# Redesigning a nanobody against UPF0102 protein A2620_03325

The target is UPF0102 protein A2620_03325, from an unclassified member of the Acidobacteriota.

Target sequence: MAPEAAGEAEARRETGVRGETYAYWYLRRQGYTIVRRNYRTPHRRGEIDLIGWDGPVLAFVEVKTRTTATGGPPERAVDAAKQQELVGMARDYLARRQLADVPTRFDVLALEAKAGAAPRVRLHKGAFGGG

Starting binder, a nanobody, numbered straight along the chain shown: QVQLAESGGGLVQAGGSLRLSCAASGRTDDIYLMGWFRQAPGKERDFVAGILLPNGATYYADSVKGRFTITRDNYKNTLYLQMDSLKPEDTAVYYCKGSVLDESVGEDYIVWGQGTLVTVSS

Modelled complex:
């Protein structure tokens, strides 16, 4: 294990954690009641970054962190495989919490980090459907 | 620790009314959602009604809409279910459910009461 590779992996992990922590407080300031962070189950791949209530709607939130403003797909885009992972995880959460007859939504929160400034935040409510 | 205790069950004739209560105790400020479920003999526990505590949004199963009303008394930490126009198929043990948030770790869990029996005779 090379010291530089381990340091780079740790730095990327720390950047992701800082972005999710910033998203957590941002959503609370927007009036969300965050009820779970980093939801995982043993039998499914993936995780849901944040789960919270936006008024009467239960939102499942994917946090996307970028260090540049350009390149790649639109910030709110989530590919079909990832969408299916998130839908499956959301159904598992609803079953385990025995939630029924509540409206649900999938949101994307995009963070763009900039040196010496607060991150630019874009929140895309209902970025994709739960179907 | 959150504890829930239901009361108000009993025997009532079809068409009658009954009000259930669920008293919450312990760390009740940690509760963010409360609700009622019911379990008839030989059946699974089914959702009846719920209320989201930060804003008071309410949710009802289709089978009880228009007949049941969920309310909460913030000062008494008590959840109510007013059941009107009762039918024999409403016969069940009714359970109070609380969804509790542990903000220190950002995780939630659920707690149940012990249940109260409602019998609706024809």
């Amino acid at each position: 294990m090379a010291p530089e590779a381990a340091g780079e992996a740790e730095a990327r992990r720390e950047t992701g954690v800082r972005g999710e922590t910033y998203a957590y407080w941002y959503l609370r300031r927007q009036g969300y009641t965050i009820v779970r962070r980093n939801y995982r189950t043993p039998h499914r791949r993936g995780e849901i970054d944040l789960i919270g209530w936006d008024g009467p709607v239960l939102a499942f939130v994917e946090v996307k962190t970028r260090t540049t403003a350009t390149g790649g797909p639109p910030e709110r885009a989530v590919d079909a495989a990832k969408q299916q992972e998130l839908v499956g995880m959301a159904r598992d959460y609803l079953a385990r919490r025995q939630l029924a007859d509540v409206p649900t939504r999938f949101d994307v929160l995009a963070l763009e980090a900039k040196a010496g400034a607060a991150p630019r935040v874009r929140l895309h409510k209902g970025a994709f459907g739960g179907g | 620790q959150v504890q829930l205790a239901e009361s108000g069950g009993g025997l009532v004739q079809a068409g009658g009314s009954l009000r259930l209560s669920c008293a919450a105790s312990g760390r009740t400020d940690d509760i963010y959602l409360m609700g009622w479920f019911r379990q008839a003999p030989g059946k699974e526990r089914d959702f009846v009604a719920g209320i989201l505590l930060p804003n008071g949004a309410t949710y009802y199963a289709d089978s009880v809409k228009g007949r049941f009303t969920i309310t909460r008394d913030n000062y008494k930490n008590t959840l109510y279910l007013q059941m009107d126009s009762l039918k024999p198929e409403d016969t069940a043990v009714y359970y109070c459910k609380g969804s509790v948030l542990d903000e220190s770790v950002g995780e939630d869990y659920i707690v149940w009461g012990q249940g109260t029996l409602v019998t609706v005779s024809s």

Every structure and every change in binding described here comes from a model's prediction; none has been measured in a laboratory.

## Step 1: E103T

Predicted binding of this binder to the target, given E103T, rises. Position 103 is in CDR3, where the template's Glu103 only grazes the target's Arg28. Thr103 makes no steady contact at all, and the backbone hydrogen bond between the binder's Gly106 and the target's Arg37 is lost as well. The contacts therefore don't explain the gain, especially as glutamate and arginine carry opposite charges. E103T joins the template.

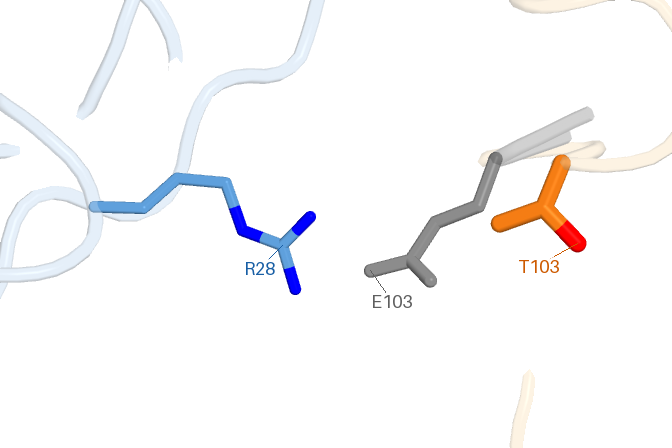
Close-up of E103T beside the target's Arg28, with the old side chain in gray, the new one in orange and the target's residue in blue. Throughout, dashed lines are the polar contacts of just the one model drawn; the text counts only contacts that most of the models share.

## Step 2: Y32F and L33M

If Y32F and L33M are made together, predicted binding to the target is likely to be better. Both positions are in CDR1. Tyr32 rests against the target's Val35 and Trp53; Phe32 keeps an aromatic ring against Val35 but loses the touch on Trp53. Leu33 makes only slight contact with the target's Trp53 and Leu99, whereas Met33 lies firmly against both. The longer, flexible methionine may reach this greasy patch more fully, though the pair was tested only together. Both replacements are carried forward.

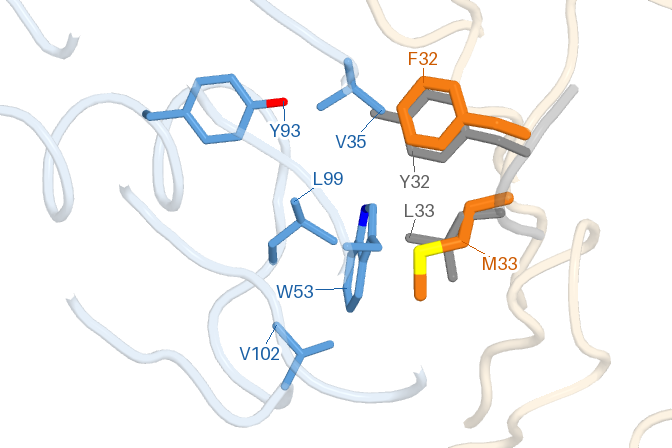
Close-up of Y32F and L33M, with the target's Val35, Trp53, Tyr93, Leu99 and Val102.

## Step 3: M33L and L52M

Computationally, the binder carrying M33L and L52M binds far less favorably than the template. M33L restores the original leucine in CDR1, while L52M alters a CDR2 leucine that sits against the target's Trp53. Before the change, Met33 covers Trp53 and Leu99; afterward, the model places neither new side chain with confidence. Both replacements are hydrophobic, so polarity offers no explanation, and the drop can't be assigned to either one. The template stays as it was.

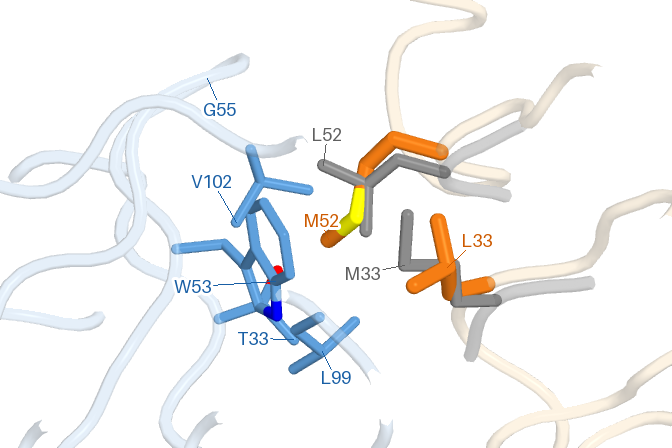
Close-up of M33L and L52M, with the target's Thr33, Trp53, Gly55, Leu99 and Val102.

## Step 4: L52Y

Predicted affinity for the L52Y variant goes down, by a large margin. This time position 52 changes alone. Leu52 lies against the target's Trp53, but the model finds no dependable placement for Tyr52. Tyrosine is bulkier than leucine and carries a polar hydroxyl, so it may not fit the space that leucine fills. Leu52 remains in the template.

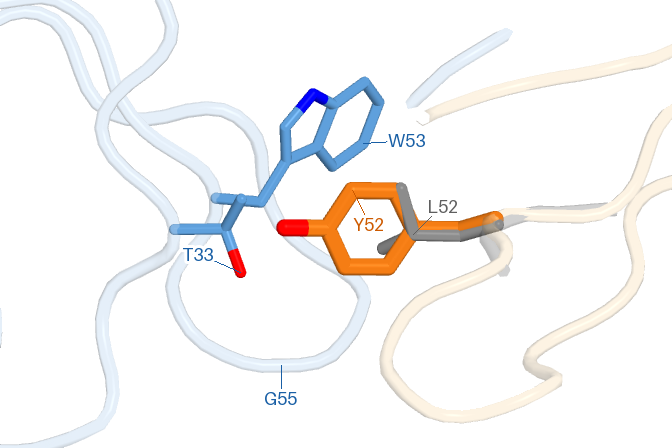
Close-up of L52Y, laid onto the earlier design's pose, with the target's Thr33, Trp53 and Gly55.

## Step 5: K97R

From what the model says, K97R likely has no effect on binding. Lys97, in CDR3, uses its side chain to hydrogen-bond to the backbone of the target's Arg97 and Gln98. Arg97 in the binder keeps the bond to the target's Arg97 but not the one to Gln98. Elsewhere, Met33 loses its contact with Trp53, and Asp108 no longer rests against Arg97. Both side chains are positively charged hydrogen-bond donors, which may be why the swap is tolerated. The template keeps lysine.

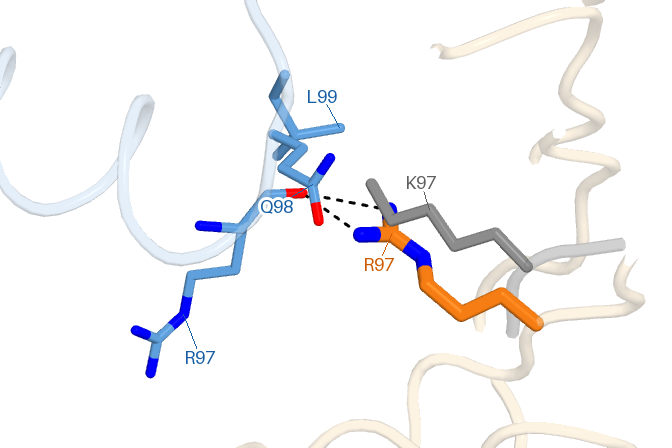
Close-up of K97R, with the target's Arg97, Gln98 and Leu99.

## Step 6: L101M

Against the target, the L101M form is predicted to perform far worse than the template. Leu101, in CDR3, sits against the target's Val35, and Met101 still does. The one listed loss is elsewhere: the side chain of Asn55, in CDR2, gives up its hydrogen bond to the backbone of Gly55. That seems a small change for so large a drop, so the contacts explain it only in part at best. Leucine stays.

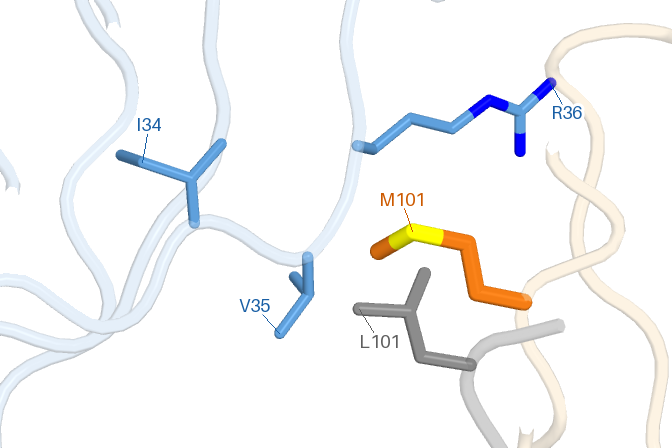
Close-up of L101M, with the target's Ile34, Val35 and Arg36.

## Step 7: D108E and Y109E

Predicted binding of this binder to the target, given D108E and Y109E, drops sharply. In the template, Asp108 in CDR3 forms salt bridges with the target's Arg36 and Arg97 and a hydrogen bond with Tyr93, while its backbone bonds to Arg97. Its neighbor Tyr109 has only a marginal contact with Arg97. Neither glutamate gets a reliable placement. Glu108 keeps the negative charge but is longer, so charge alone may not be enough here. Because Y109E came along, the blame remains shared. Neither replacement is kept.

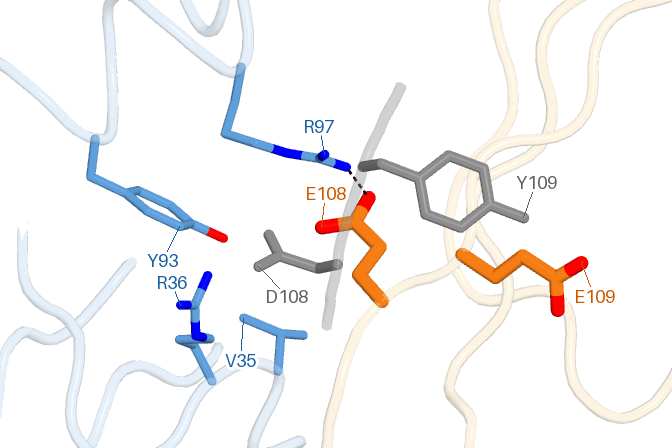
Close-up of D108E and Y109E, with the target's Val35, Arg36, Tyr93 and Arg97.

## Step 8: L101Y

If L101Y is made, predicted binding to the target is likely to be much poorer. This is the position from step 6, where leucine meets the target's Val35. The model can't settle on a pose for Tyr101, so its contacts can't be read. Tyrosine is larger and more polar than leucine, and either property may count against it beside valine. The template is unchanged.

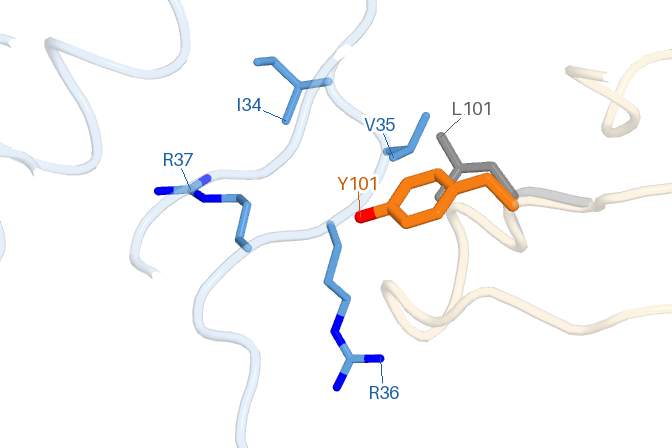
Close-up of L101Y, laid onto the earlier design's pose, with the target's Ile34, Val35, Arg36 and Arg37.

## Step 9: Y59V

Computationally, the binder carrying Y59V binds far less favorably than the template. Tyr59, in CDR2, does two jobs: its side chain hydrogen-bonds to the backbone of the target's Pro56, and it rests against Pro56, Val102 and Pro103. Val59 has no confident placement. Valine is smaller and has no hydroxyl, so it can't make that hydrogen bond and offers less surface to the loops. Tyr59 stays.

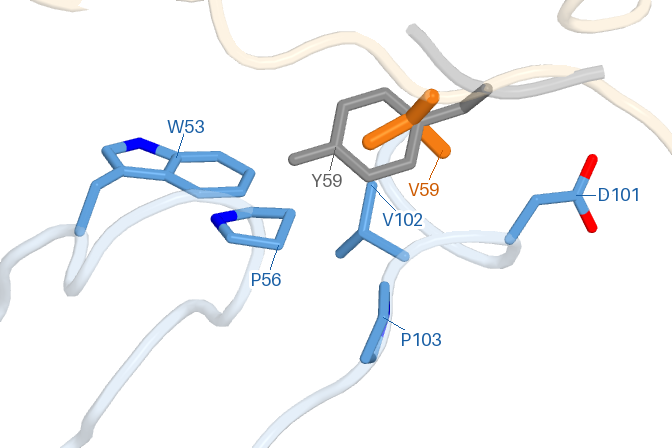
Close-up of Y59V, with the target's Trp53, Pro56, Asp101, Val102 and Pro103.

## Step 10: F32W and L52K

Predicted affinity for the variant with F32W and L52K goes down, again by a large margin. Phe32 touches the target's Val35, and Leu52 covers Trp53. Neither replacement is placed reliably. F32W enlarges the aromatic side chain, while L52K puts a positive charge where a greasy side chain had been, which is probably unfavorable. The two effects can't be separated, and neither replacement is kept.

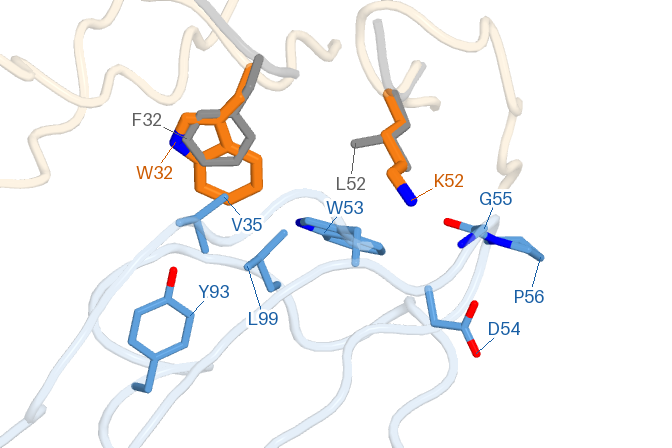
Close-up of F32W and L52K, laid onto the earlier design's pose, with the target's Val35, Trp53, Asp54, Gly55, Pro56, Tyr93 and Leu99.

## Step 11: G106I

From what the model says, G106I likely enhances binding. Gly106, in CDR3, has no side chain beyond a hydrogen and makes only a faint contact with the target's Arg36. Ile106 lies against Tyr24, Arg36 and Arg37, and its backbone hydrogen-bonds to the backbone of Arg37. Nearby, Asp108 gains a backbone hydrogen bond with Val35, while the binder's Pro54 loses its contact with Thr33. The added hydrophobic surface is a likely reason for the gain. G106I joins the template.

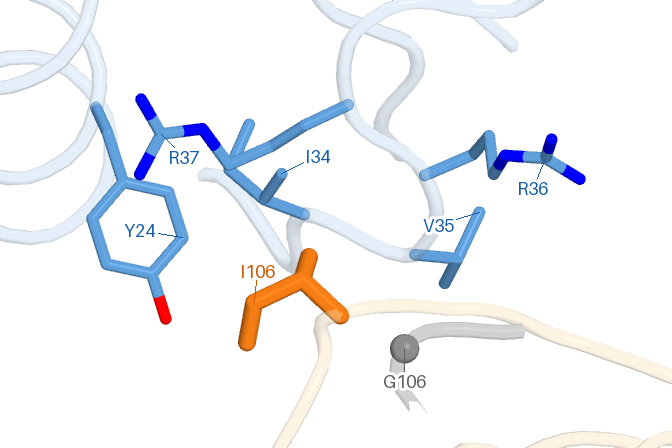
Close-up of G106I, with the target's Tyr24, Ile34, Val35, Arg36 and Arg37.

## Step 12: L101F

Against the target, the L101F form is predicted to perform far worse than the template. Phe101 still meets Val35, as Leu101 did. Around it, Asp108 gains a salt bridge with Arg36 but loses its backbone bond with Val35, and Glu107 no longer rests against Arg36. Phenylalanine is bulkier than leucine, which may disturb this part of CDR3, though the mixed contacts don't settle the matter. Leucine stays.

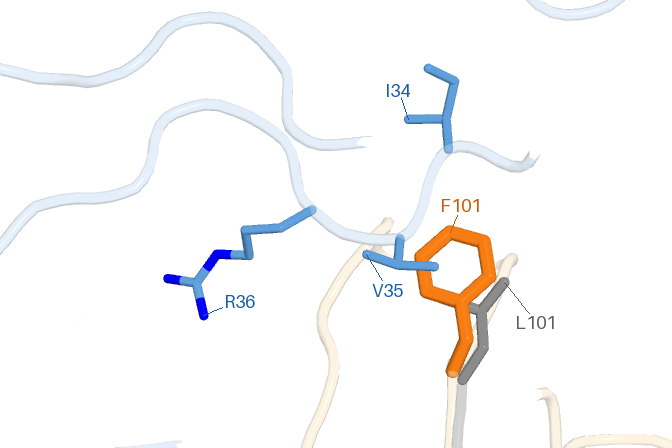
Close-up of L101F, with the target's Ile34, Val35 and Arg36.

## Step 13: F32P and L52I

Predicted binding of this binder to the target, given F32P and L52I, drops sharply. Phe32 now sits against both Val35 and Trp53; Pro32 keeps only Val35. Ile52 holds on to Trp53 just as Leu52 does, and Ile106 even gains a contact with Ile34. Losing the aromatic ring at position 32 may hurt, but the pair was tested together and the contacts account for little of so large a fall. The template is unchanged.

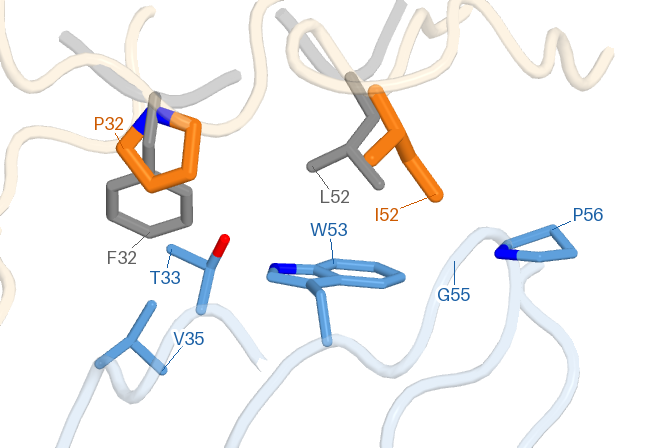
Close-up of F32P and L52I, with the target's Thr33, Val35, Trp53, Gly55 and Pro56.

## Step 14: K97V and I106D

If K97V and I106D are made together, predicted binding to the target is likely to be much poorer. Lys97 bonds to the backbone of the target's Arg97 and Gln98, and Ile106 covers Tyr24, Arg36 and Arg37. Neither new side chain is placed with confidence. Valine's side chain can't form hydrogen bonds, and aspartate gives up isoleucine's greasy surface, despite the arginines nearby. Either loss could matter, and this test doesn't separate them. Both originals stay.

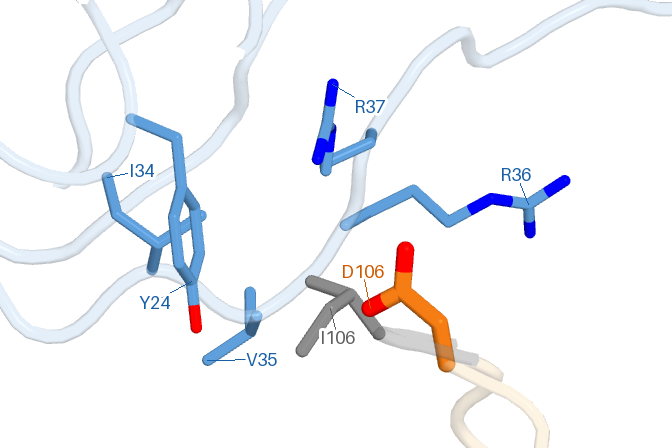
Close-up of I106D, laid onto the earlier design's pose, with the target's Tyr24, Ile34, Val35, Arg36 and Arg37.

## Step 15: K97R

Computationally, the binder carrying K97R binds comparably to the template. This repeats step 5, now with Ile106 in place. Arginine again keeps the bond to the backbone of the target's Arg97 and loses the one to Gln98. The backbone of the binder's Arg45 gains a bond to Gln98, and Pro54 regains Thr33, while Trp112 lets go of Gln98. These gains and losses may roughly cancel. Lysine stays.

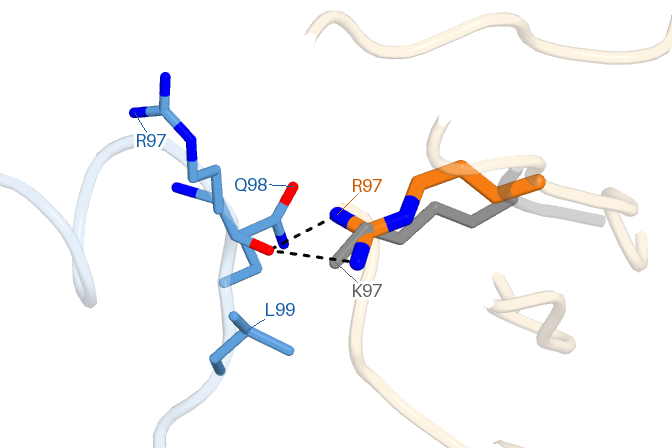
Close-up of K97R in the later template, with the target's Arg97, Gln98 and Leu99.

## The final design

The best design carries E103T, Y32F, L33M and G106I, and its predicted binding is far better than that of the starting binder.

Final binder sequence: QVQLAESGGGLVQAGGSLRLSCAASGRTDDIFMMGWFRQAPGKERDFVAGILLPNGATYYADSVKGRFTITRDNYKNTLYLQMDSLKPEDTAVYYCKGSVLDTSVIEDYIVWGQGTLVTVSS

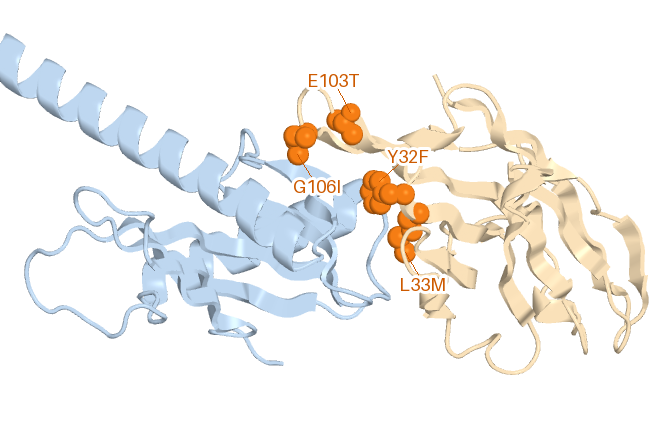
The whole final complex, with the target in pale blue, the binder in pale orange and the side chains that differ from the start as orange spheres.

## What this target wants from a binder

The predictions favor a greasy surface over the target's Val35, Trp53 and Leu99. Phe32, Met33 and Leu52 supply it, though the evidence for positions 32 and 33 comes only from paired replacements. At position 52, tyrosine alone is predicted to be costly; methionine, lysine and isoleucine also fail, but always with a partner. Position 101 is the strictest: methionine, tyrosine and phenylalanine each fare far worse than leucine, even when contact with Val35 survives.

Position 106 favors isoleucine over glycine, giving Tyr24, Arg36 and Arg37 a hydrophobic partner; aspartate there looks unpromising, though it was tried only alongside K97V. Position 59 favors tyrosine, which combines a hydrogen bond with broad contact, over the smaller valine.

Position 97 needs a side chain that can hydrogen-bond to the target's backbone, and lysine and arginine serve about equally well. Position 108 suits aspartate, which meets Tyr93 and Arg97; the longer glutamate is a doubtful substitute, tested only together with Y109E. Position 103 favors threonine over glutamate, for reasons the contacts don't reveal.

In short, the predictions advise against bulk or polarity at position 52, any of the tried substitutes for Leu101, and trimming Tyr59. They also show that keeping a contact is no guarantee of keeping predicted affinity.